# Designing a minibinder for a PTS system IIA component

The target is a PTS system IIA component (Fru family) from Bacillota.

Target sequence: MISRKLIFIRQSFQNRLAVIDFIAAMADKAGMLHDQQKFIATVLDREADISTSIGYGIAIPHGKTDAVKEAFIAYVNVKEAFEWDNITKDRVKAIFLIGVPEKHTNKLHLKAISEISKKLINNSFREELFRCQTEKEAFKLLNSINKKL

Starting binder sequence: SRAIRKTERMIKEARRMLKEIEAAGGDDKEAYKELRKVLREIMNLIRKYRASASDTFFKLRIEAIAILFQLP

This is the structural model for those sequences.
Amino acid sequence: MISRKLIFIRQSFQNRLAVIDFIAAMADKAGMLHDQQKFIATVLDREADISTSIGYGIAIPHGKTDAVKEAFIAYVNVKEAFEWDNITKDRVKAIFLIGVPEKHTNKLHLKAISEISKKLINNSFREELFRCQTEKEAFKLLNSINKKL
Amino acid sequence: SRAIRKTERMIKEARRMLKEIEAAGGDDKEAYKELRKVLREIMNLIRKYRASASDTFFKLRIEAIAILFQLP
Repeated sequence: MISRKLIFIRQSFQNRLAVIDFIAAMADKAGMLHDQQKFIATVLDREADISTSIGYGIAIPHGKTDAVKEAFIAYVNVKEAFEWDNITKDRVKAIFLIGVPEKHTNKLHLKAISEISKKLINNSFREELFRCQTEKEAFKLLNSINKKL
Repeated sequence: SRAIRKTERMIKEARRMLKEIEAAGGDDKEAYKELRKVLREIMNLIRKYRASASDTFFKLRIEAIAILFQLP
């Protein structure tokens, strides 16, 4: 569910549109999307409705749309936290972007969200994840979530 | 606390609303719209208390967003 190809470490972004654009382009390159622009629009529409900043510098934007070919979870961290929500001025430094097909009946992505949250509640795990310098290091930590799926 | 209990009750209501929509065929757009309003209220309530940055409120945000993710 979490693929090393969709883990990006020490990135820099000015806003949530920039990071969503980046991940969508990478997910499309990885063969996960039928329609990159429709996926971006879907994710942004959900974010405009209800911000997915969940605390501890983490956001979990998502899209459920037929623009997604194969369900995926991408992870990005950034060198410097940036403003996610312009109303509340929430700042984030770690993003899990989830994409699923609109008619997706497999609940694996919901279990993945649950397992991610169990790990992220642990302060030591969060600190270790945020300190990662490479995609390989981050995958090593995040792959424990894959093993529980 | 009183805020945590209120939020837990609202999440329970949101889960019940989703179950009812799905049991009725899962195509009632107005019912989904009402459910999204409840989820927005939950997130606004949690944000009001976010200065406490508690593990409990972190978990409650996740629960609300997991319900949101299931909506069309």

Every structure and binding outcome here comes from computation rather than experiment.

## The binder's helix 2 and C-terminal region

If Arg47His goes into the binder's helix 2, is the modelled complex more or less stable?

Result: About equally stable. Histidine still rests against target Thr88 but gives up arginine's salt bridge to target Asp90, and binder Arg36 loses its bridge to target Asp49. Neither bridge seems essential. The starting design remains the current lead, on which each variant is built and against which it is judged.

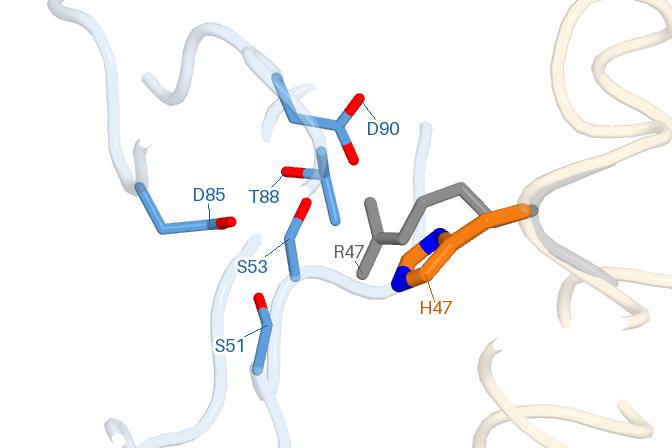
Arg47His near target Thr88 and Asp90, with the old side chain gray, the new one orange and target residues blue. Each close-up shows one of several predicted models, with close polar atoms joined by dashes; the discussion ignores those that don't recur across predictions.

Are Arg36Met and Leu39Glu, both in helix 2, a good or bad idea for binding?

Result: A bad idea; predicted binding drops. Met36 trades the bridge to target Asp49 for packing against target Arg46, Asp49 and Ile50. Position 39 only grazes target Ile50 either way. A charge beside that nonpolar residue may be costly, but neither change is tested alone.

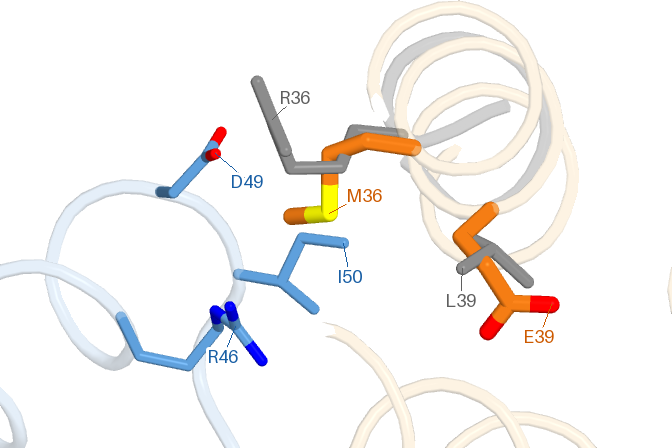
Arg36Met and Leu39Glu with target Arg46, Asp49 and Ile50.

Would you expect Leu71Asp, in the binder's tail, to destabilise the complex?

Result: Yes, the complex is predicted to be less stable. Asp71 keeps the backbone hydrogen bond to target Arg46 and adds packing and a salt bridge with it. These contacts look favorable and do not explain the loss.

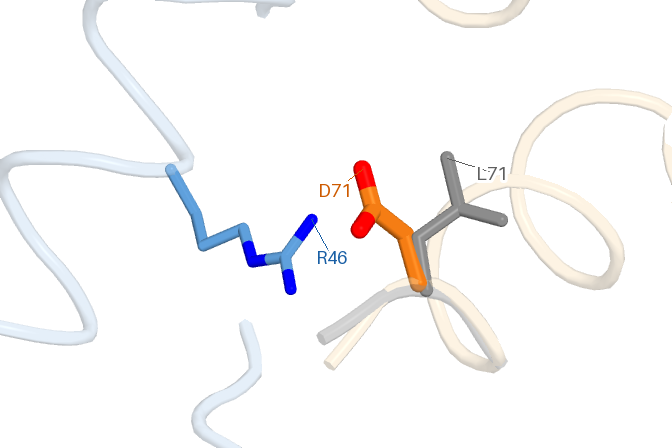
Leu71Asp beside target Arg46.

Would Arg61Leu in helix 3, with Pro72Asp at the C-terminus, help or hurt the interaction?

Result: Hurt, by a large predicted margin. Leu61 still touches target Ile54 but cannot hydrogen-bond to its backbone as arginine does. Asp72 forms a salt bridge with target Arg46 and meets target Lys64, while binder positions 71 and 72 lose their backbone hydrogen bonds to that arginine. A disturbed tail is a plausible cause, though either change could contribute.

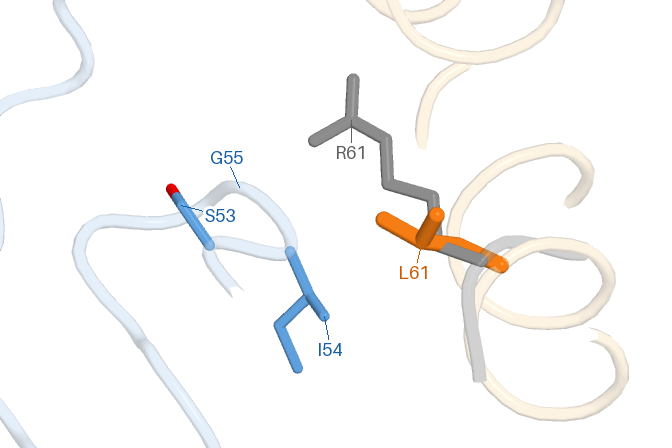
Arg61Leu with target Ser53, Ile54 and Gly55.

True or false: Arg61Lys with Leu68Arg, both in helix 3, costs the binder some binding.

Result: False; predicted binding is retained. Lys61 stays against target Ile54 without the hydrogen bond. Arg68 gains a salt bridge to target Asp49 but leaves target His62 and brings a like charge near target Arg46, which loses its bonds to the binder backbone at 68 and 72. Gains and losses may cancel.

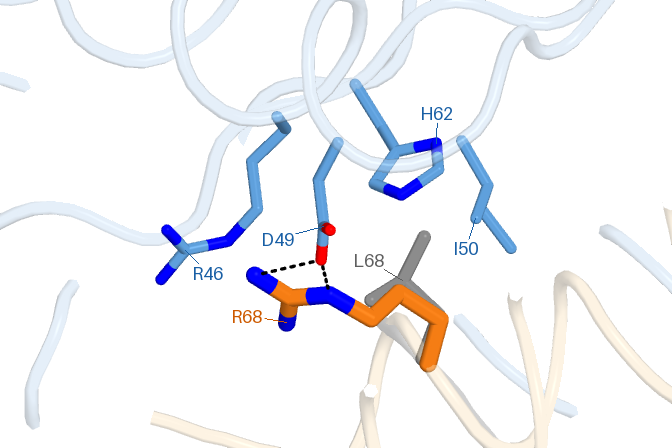
Leu68Arg among target Arg46, Asp49, Ile50 and His62.

With Arg36Val and Arg50Lys in helix 2, is the complex more or less stable?

Result: Less stable, as modelled. Val36 touches target Asp49 without pairing charges, and Lys50 fails to keep the bridge to target Asp90. Binder Arg40 also lets go of target Asp49 and Ile50. New contacts, from binder Tyr32 to target Arg46 and binder Leu39 to target Ile50, apparently cannot offset this broad loss of salt bridges.

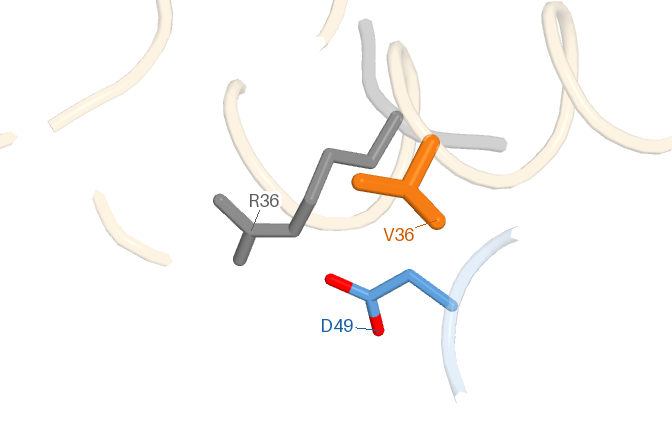
Arg36Val beside target Asp49.

Is Leu71Lys, in the tail, a good or bad idea for binding?

Result: A bad idea; predicted binding falls steeply. The backbone bond to target Arg46 survives, and helix 2 even gains contacts, though binder Leu68 leaves target His62. The contacts hardly account for so large a drop. Since aspartate also fares poorly, position 71 may be intolerant of either charge.

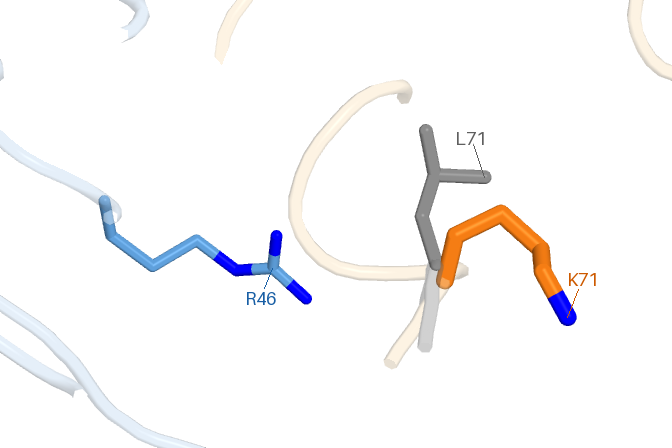
Leu71Lys beside target Arg46.

Would you expect the helix 2 charge reversal Arg36Glu to destabilise the complex?

Result: No, computed stability stays about the same. Glu36 pairs with target Arg46 in place of target Asp49, whose like charge remains close. Binder Leu68 and Leu71 lose their backbone bonds to that arginine. With opposite charges side by side, this target patch seems to offer a partner for either sign.

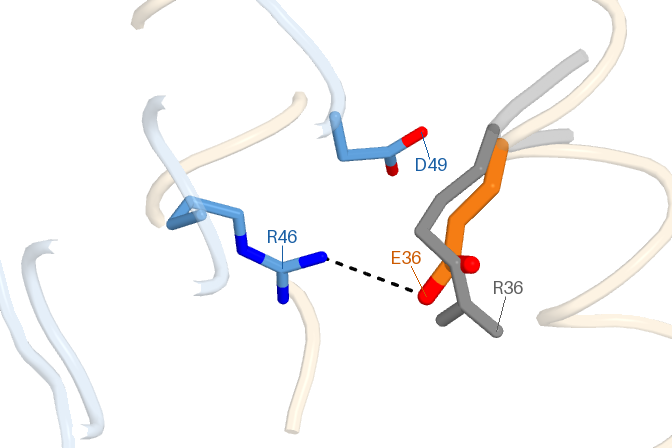
Arg36Glu with target Arg46 and Asp49.

## The binder's loops and nearby positions

Would Ala53Ile, in the loop before helix 3, help or hurt the interaction?

Result: Hurt, according to the prediction. Ala53 makes a backbone hydrogen bond to target Tyr56, whereas Ile53 scarcely reaches that residue. The bulky, branched side chain may keep the loop from sitting where the bond can form.

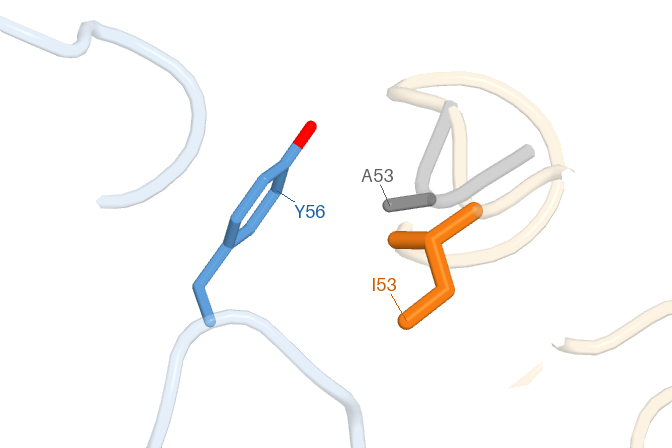
Ala53Ile beside target Tyr56.

True or false: Leu71Val in the tail, with Arg47His in helix 2, weakens binding.

Result: False; computed binding holds. His47 again keeps target Thr88 and loses target Asp90, while Val71 preserves the backbone bond to target Arg46. Aspartate and lysine preserve it too, so valine's nonpolar character is the likelier reason it is tolerated.

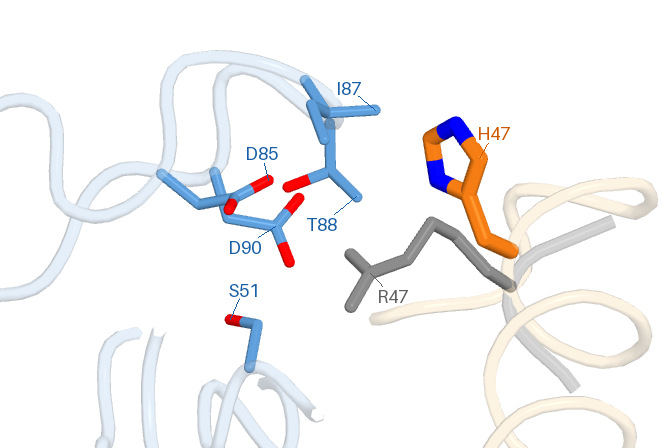
Arg47His with target Ile87, Thr88 and Asp90.

## The binder's helix 3 and its neighbours

If Arg61Tyr and Ala66Trp go into helix 3, is the complex more or less stable?

Result: About equally stable in the prediction. Tyr61 stays on target Ile54 and moves its hydrogen bond to the backbone of target Ser51. Ala66 only brushes target Leu110, whereas tryptophan covers target Leu110, Ile113 and Ser114. Binder Arg36, Asp55 and Gln70 lose contacts, which may offset the added packing.

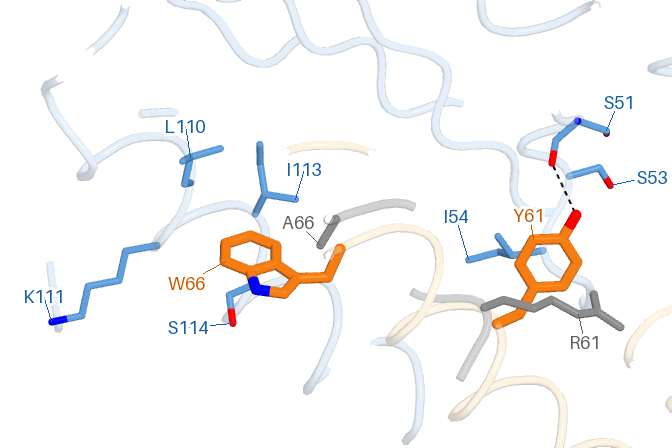
Arg61Tyr and Ala66Trp with target Ser51, Ile54, Leu110, Ile113 and Ser114.

Are Lys59Glu and Leu68Ala, both in helix 3, a good or bad idea?

Result: Neither, really; predicted binding holds steady. Glu59 largely withdraws from target Ile121. Ala68 keeps the backbone bond to target Arg46 but sheds leucine's packing against target Arg46, Ile50 and His62. Fresh contacts, binder Ser54 with target Tyr56 and binder Ile62 with target Ile113, may compensate.

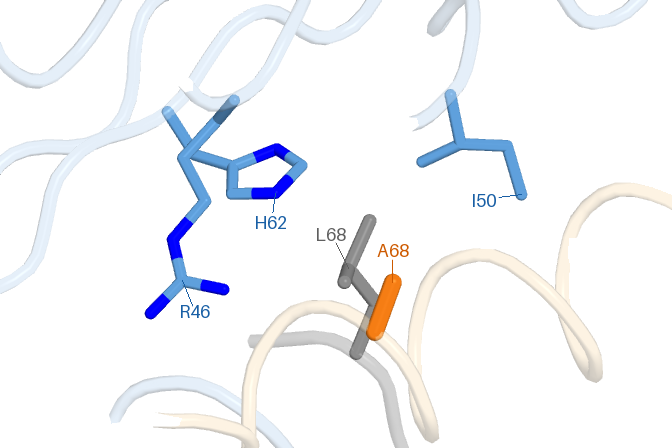
Leu68Ala with target Arg46, Ile50 and His62.

Would you expect Arg47Phe in helix 2, with Ile62Leu in helix 3, to destabilise the complex?

Result: No, modelled stability is little changed. Phe47 keeps target Thr88 without the bridge to target Asp90, and binder Arg36 loses its bridge as well. Leu62 retains target Ile54 and Ser117 and reaches target Ile121, so this largely nonpolar site appears to accept either isomer.

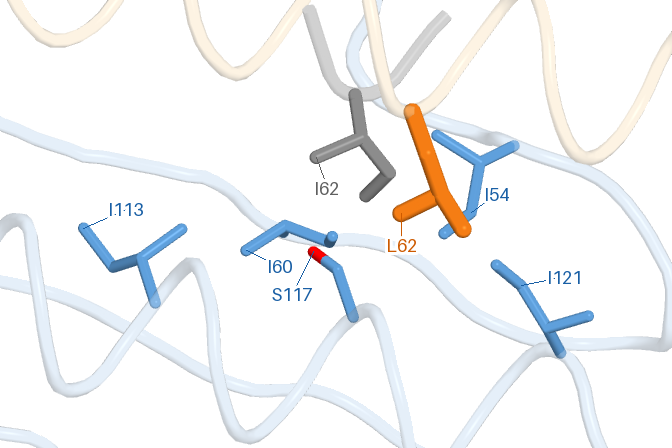
Ile62Leu among target Ile54, Ser117 and Ile121.

Would Arg61Lys with Leu68Val, both in helix 3, help or hurt?

Result: Neither is the prediction, so the starting design is still the current lead. Lys61 shifts its hydrogen bond from the backbone of target Ile54 to that of target Ser53 and lies against both. Val68 keeps only target Ile50, leaving target Arg46 and His62. Position 68 looks permissive, although each replacement comes with a second change.

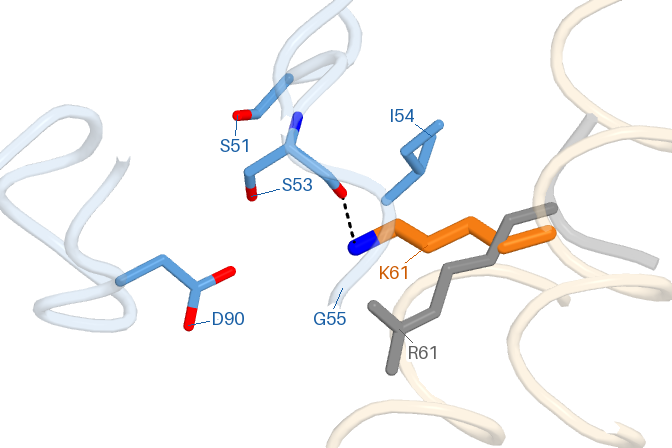
Arg61Lys with target Ser53 and Ile54.

True or false: Ser54Pro with Ile62Leu, both in helix 3, costs some binding.

Result: False; predicted binding improves, and this variant becomes the current lead. Pro54, like serine, only skims target Tyr56, and Leu62 keeps target Ile54 and Ser117. Binder Phe58 gains target Gly55 and binder Arg61 gains target Ser53, while binder Arg36 and Asp55 lose contacts. These shifts offer no clear explanation. Proline may steady the start of the helix, but its effect is not isolated.

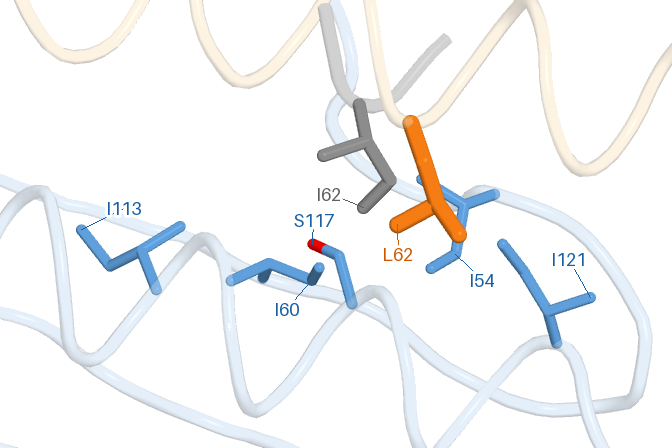
Ile62Leu with target Ile54, Ile60 and Ser117.

If Ile65Met and Phe69Ile are added to helix 3, is the complex more or less stable?

Result: More stable, as computed, and both changes join the current lead. Met65 keeps target Thr52 and extends to target Ile54. The smaller Ile69 gives up target Ile60 but holds target His62, Ile98 and Ile113. Binder Gln70 gains a backbone hydrogen bond to target Lys64, and binder Leu68 settles against target Arg46. Together, a flexible chain and a smaller neighbour may seat the helix better.

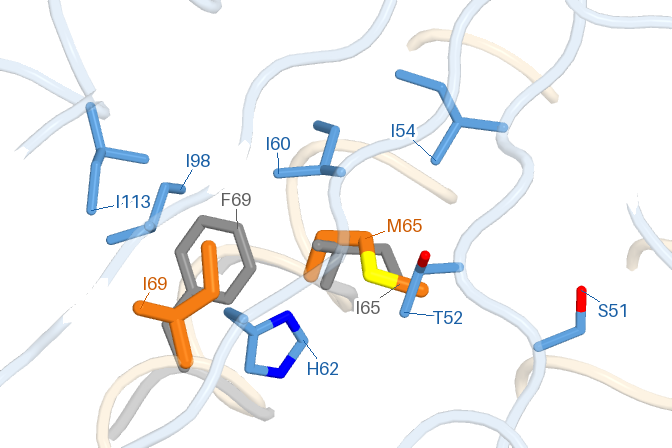
Phe69Ile and Ile65Met with target Thr52, Ile54, Ile60, His62, Ile98 and Ile113.

Is Arg61Ala, in helix 3, a good or bad idea for binding?

Result: A good idea; predicted affinity rises, making this the current lead. Alanine still touches target Ile54 but drops arginine's hydrogen bonds to the backbone of target Ser51 and Ser53. Binder Arg47 takes these over, and binder Phe58 reaches target Ile58. The small side chain probably makes room for Arg47, which the larger leucine, lysine and tyrosine may not, though they are tested with other changes and on the starting design.

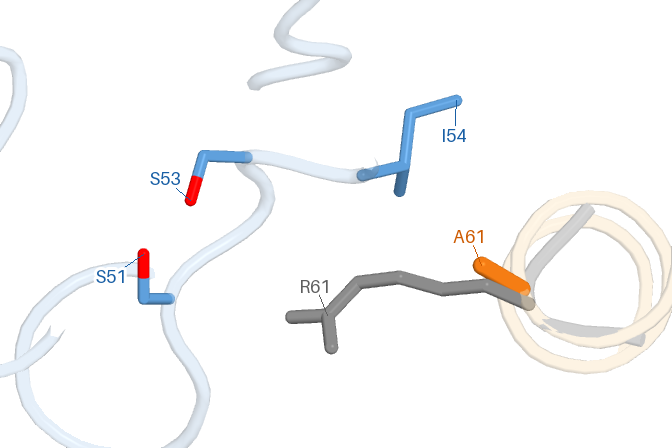
Arg61Ala with target Ser51, Ser53 and Ile54.

Would you expect Arg47Lys in helix 2, with Pro72Arg in the tail, to destabilise the complex?

Result: No, predicted stability is about the same, and the current lead stands. Lys47 keeps target Thr88 and the bond to target Ser51, but not that to target Ser53. Arg72 retains the backbone bond to target Arg46 and adds a salt bridge to target Glu102, while binder Arg36 loses its bridge. The exchanges seem to balance.

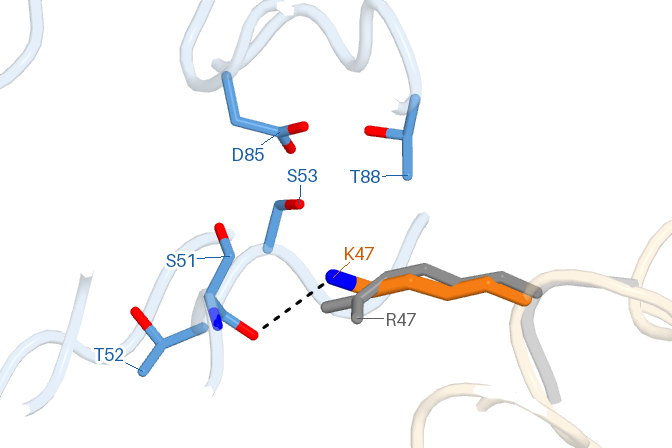
Arg47Lys with target Ser51, Ser53 and Thr88.

## The whole interface

The best design carries Ser54Pro, Arg61Ala, Ile62Leu, Ile65Met and Phe69Ile, and is predicted to bind far better than the start.

Final sequence: SRAIRKTERMIKEARRMLKEIEAAGGDDKEAYKELRKVLREIMNLIRKYRASAPDTFFKLALEAMAILIQLP

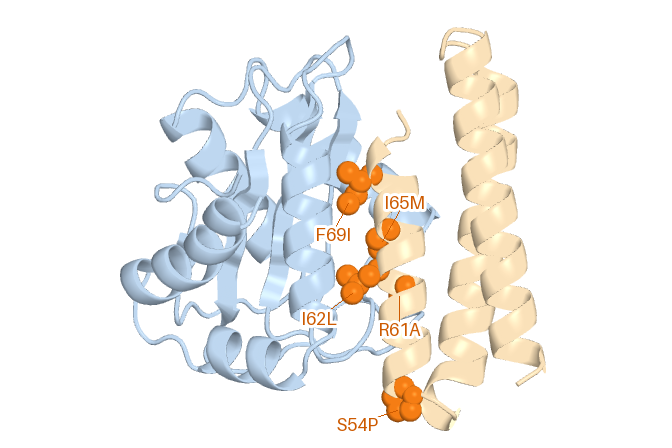
The final complex, with the target pale blue, the binder pale orange and side chains that differ from the start as orange spheres.

The predictions favor a well-fitted nonpolar face on the binder's helix 3. Its aromatic Phe58, never varied, lies among target Ile54, Tyr56, Ile58, Leu120 and Ile121. The binder's aliphatic Leu62, Met65 and Ile69 continue that face toward target Ile60, Ile98 and Ile113, and proline is accepted at the start of the helix. A small residue is favored at binder position 61, with a long hydrogen-bond donor at 47 to reach the target backbone around Ser51.

At the edges, the models favor salt bridges from the binder's helix 2 arginines to target Asp49 and Asp90, although the bridge from 36 is dispensable. They also favor alanine at binder position 53, a nonpolar residue at 71, and a tail whose backbone can bond to target Arg46. Binder position 68 is comparatively forgiving.

On the binder, the predictions argue against a charge at 71, branched bulk at 53, and the pairs Arg36Met with Leu39Glu, Arg36Val with Arg50Lys, and especially Arg61Leu with Pro72Asp. An extra salt bridge or a larger side chain does not by itself promise better predicted binding to this target.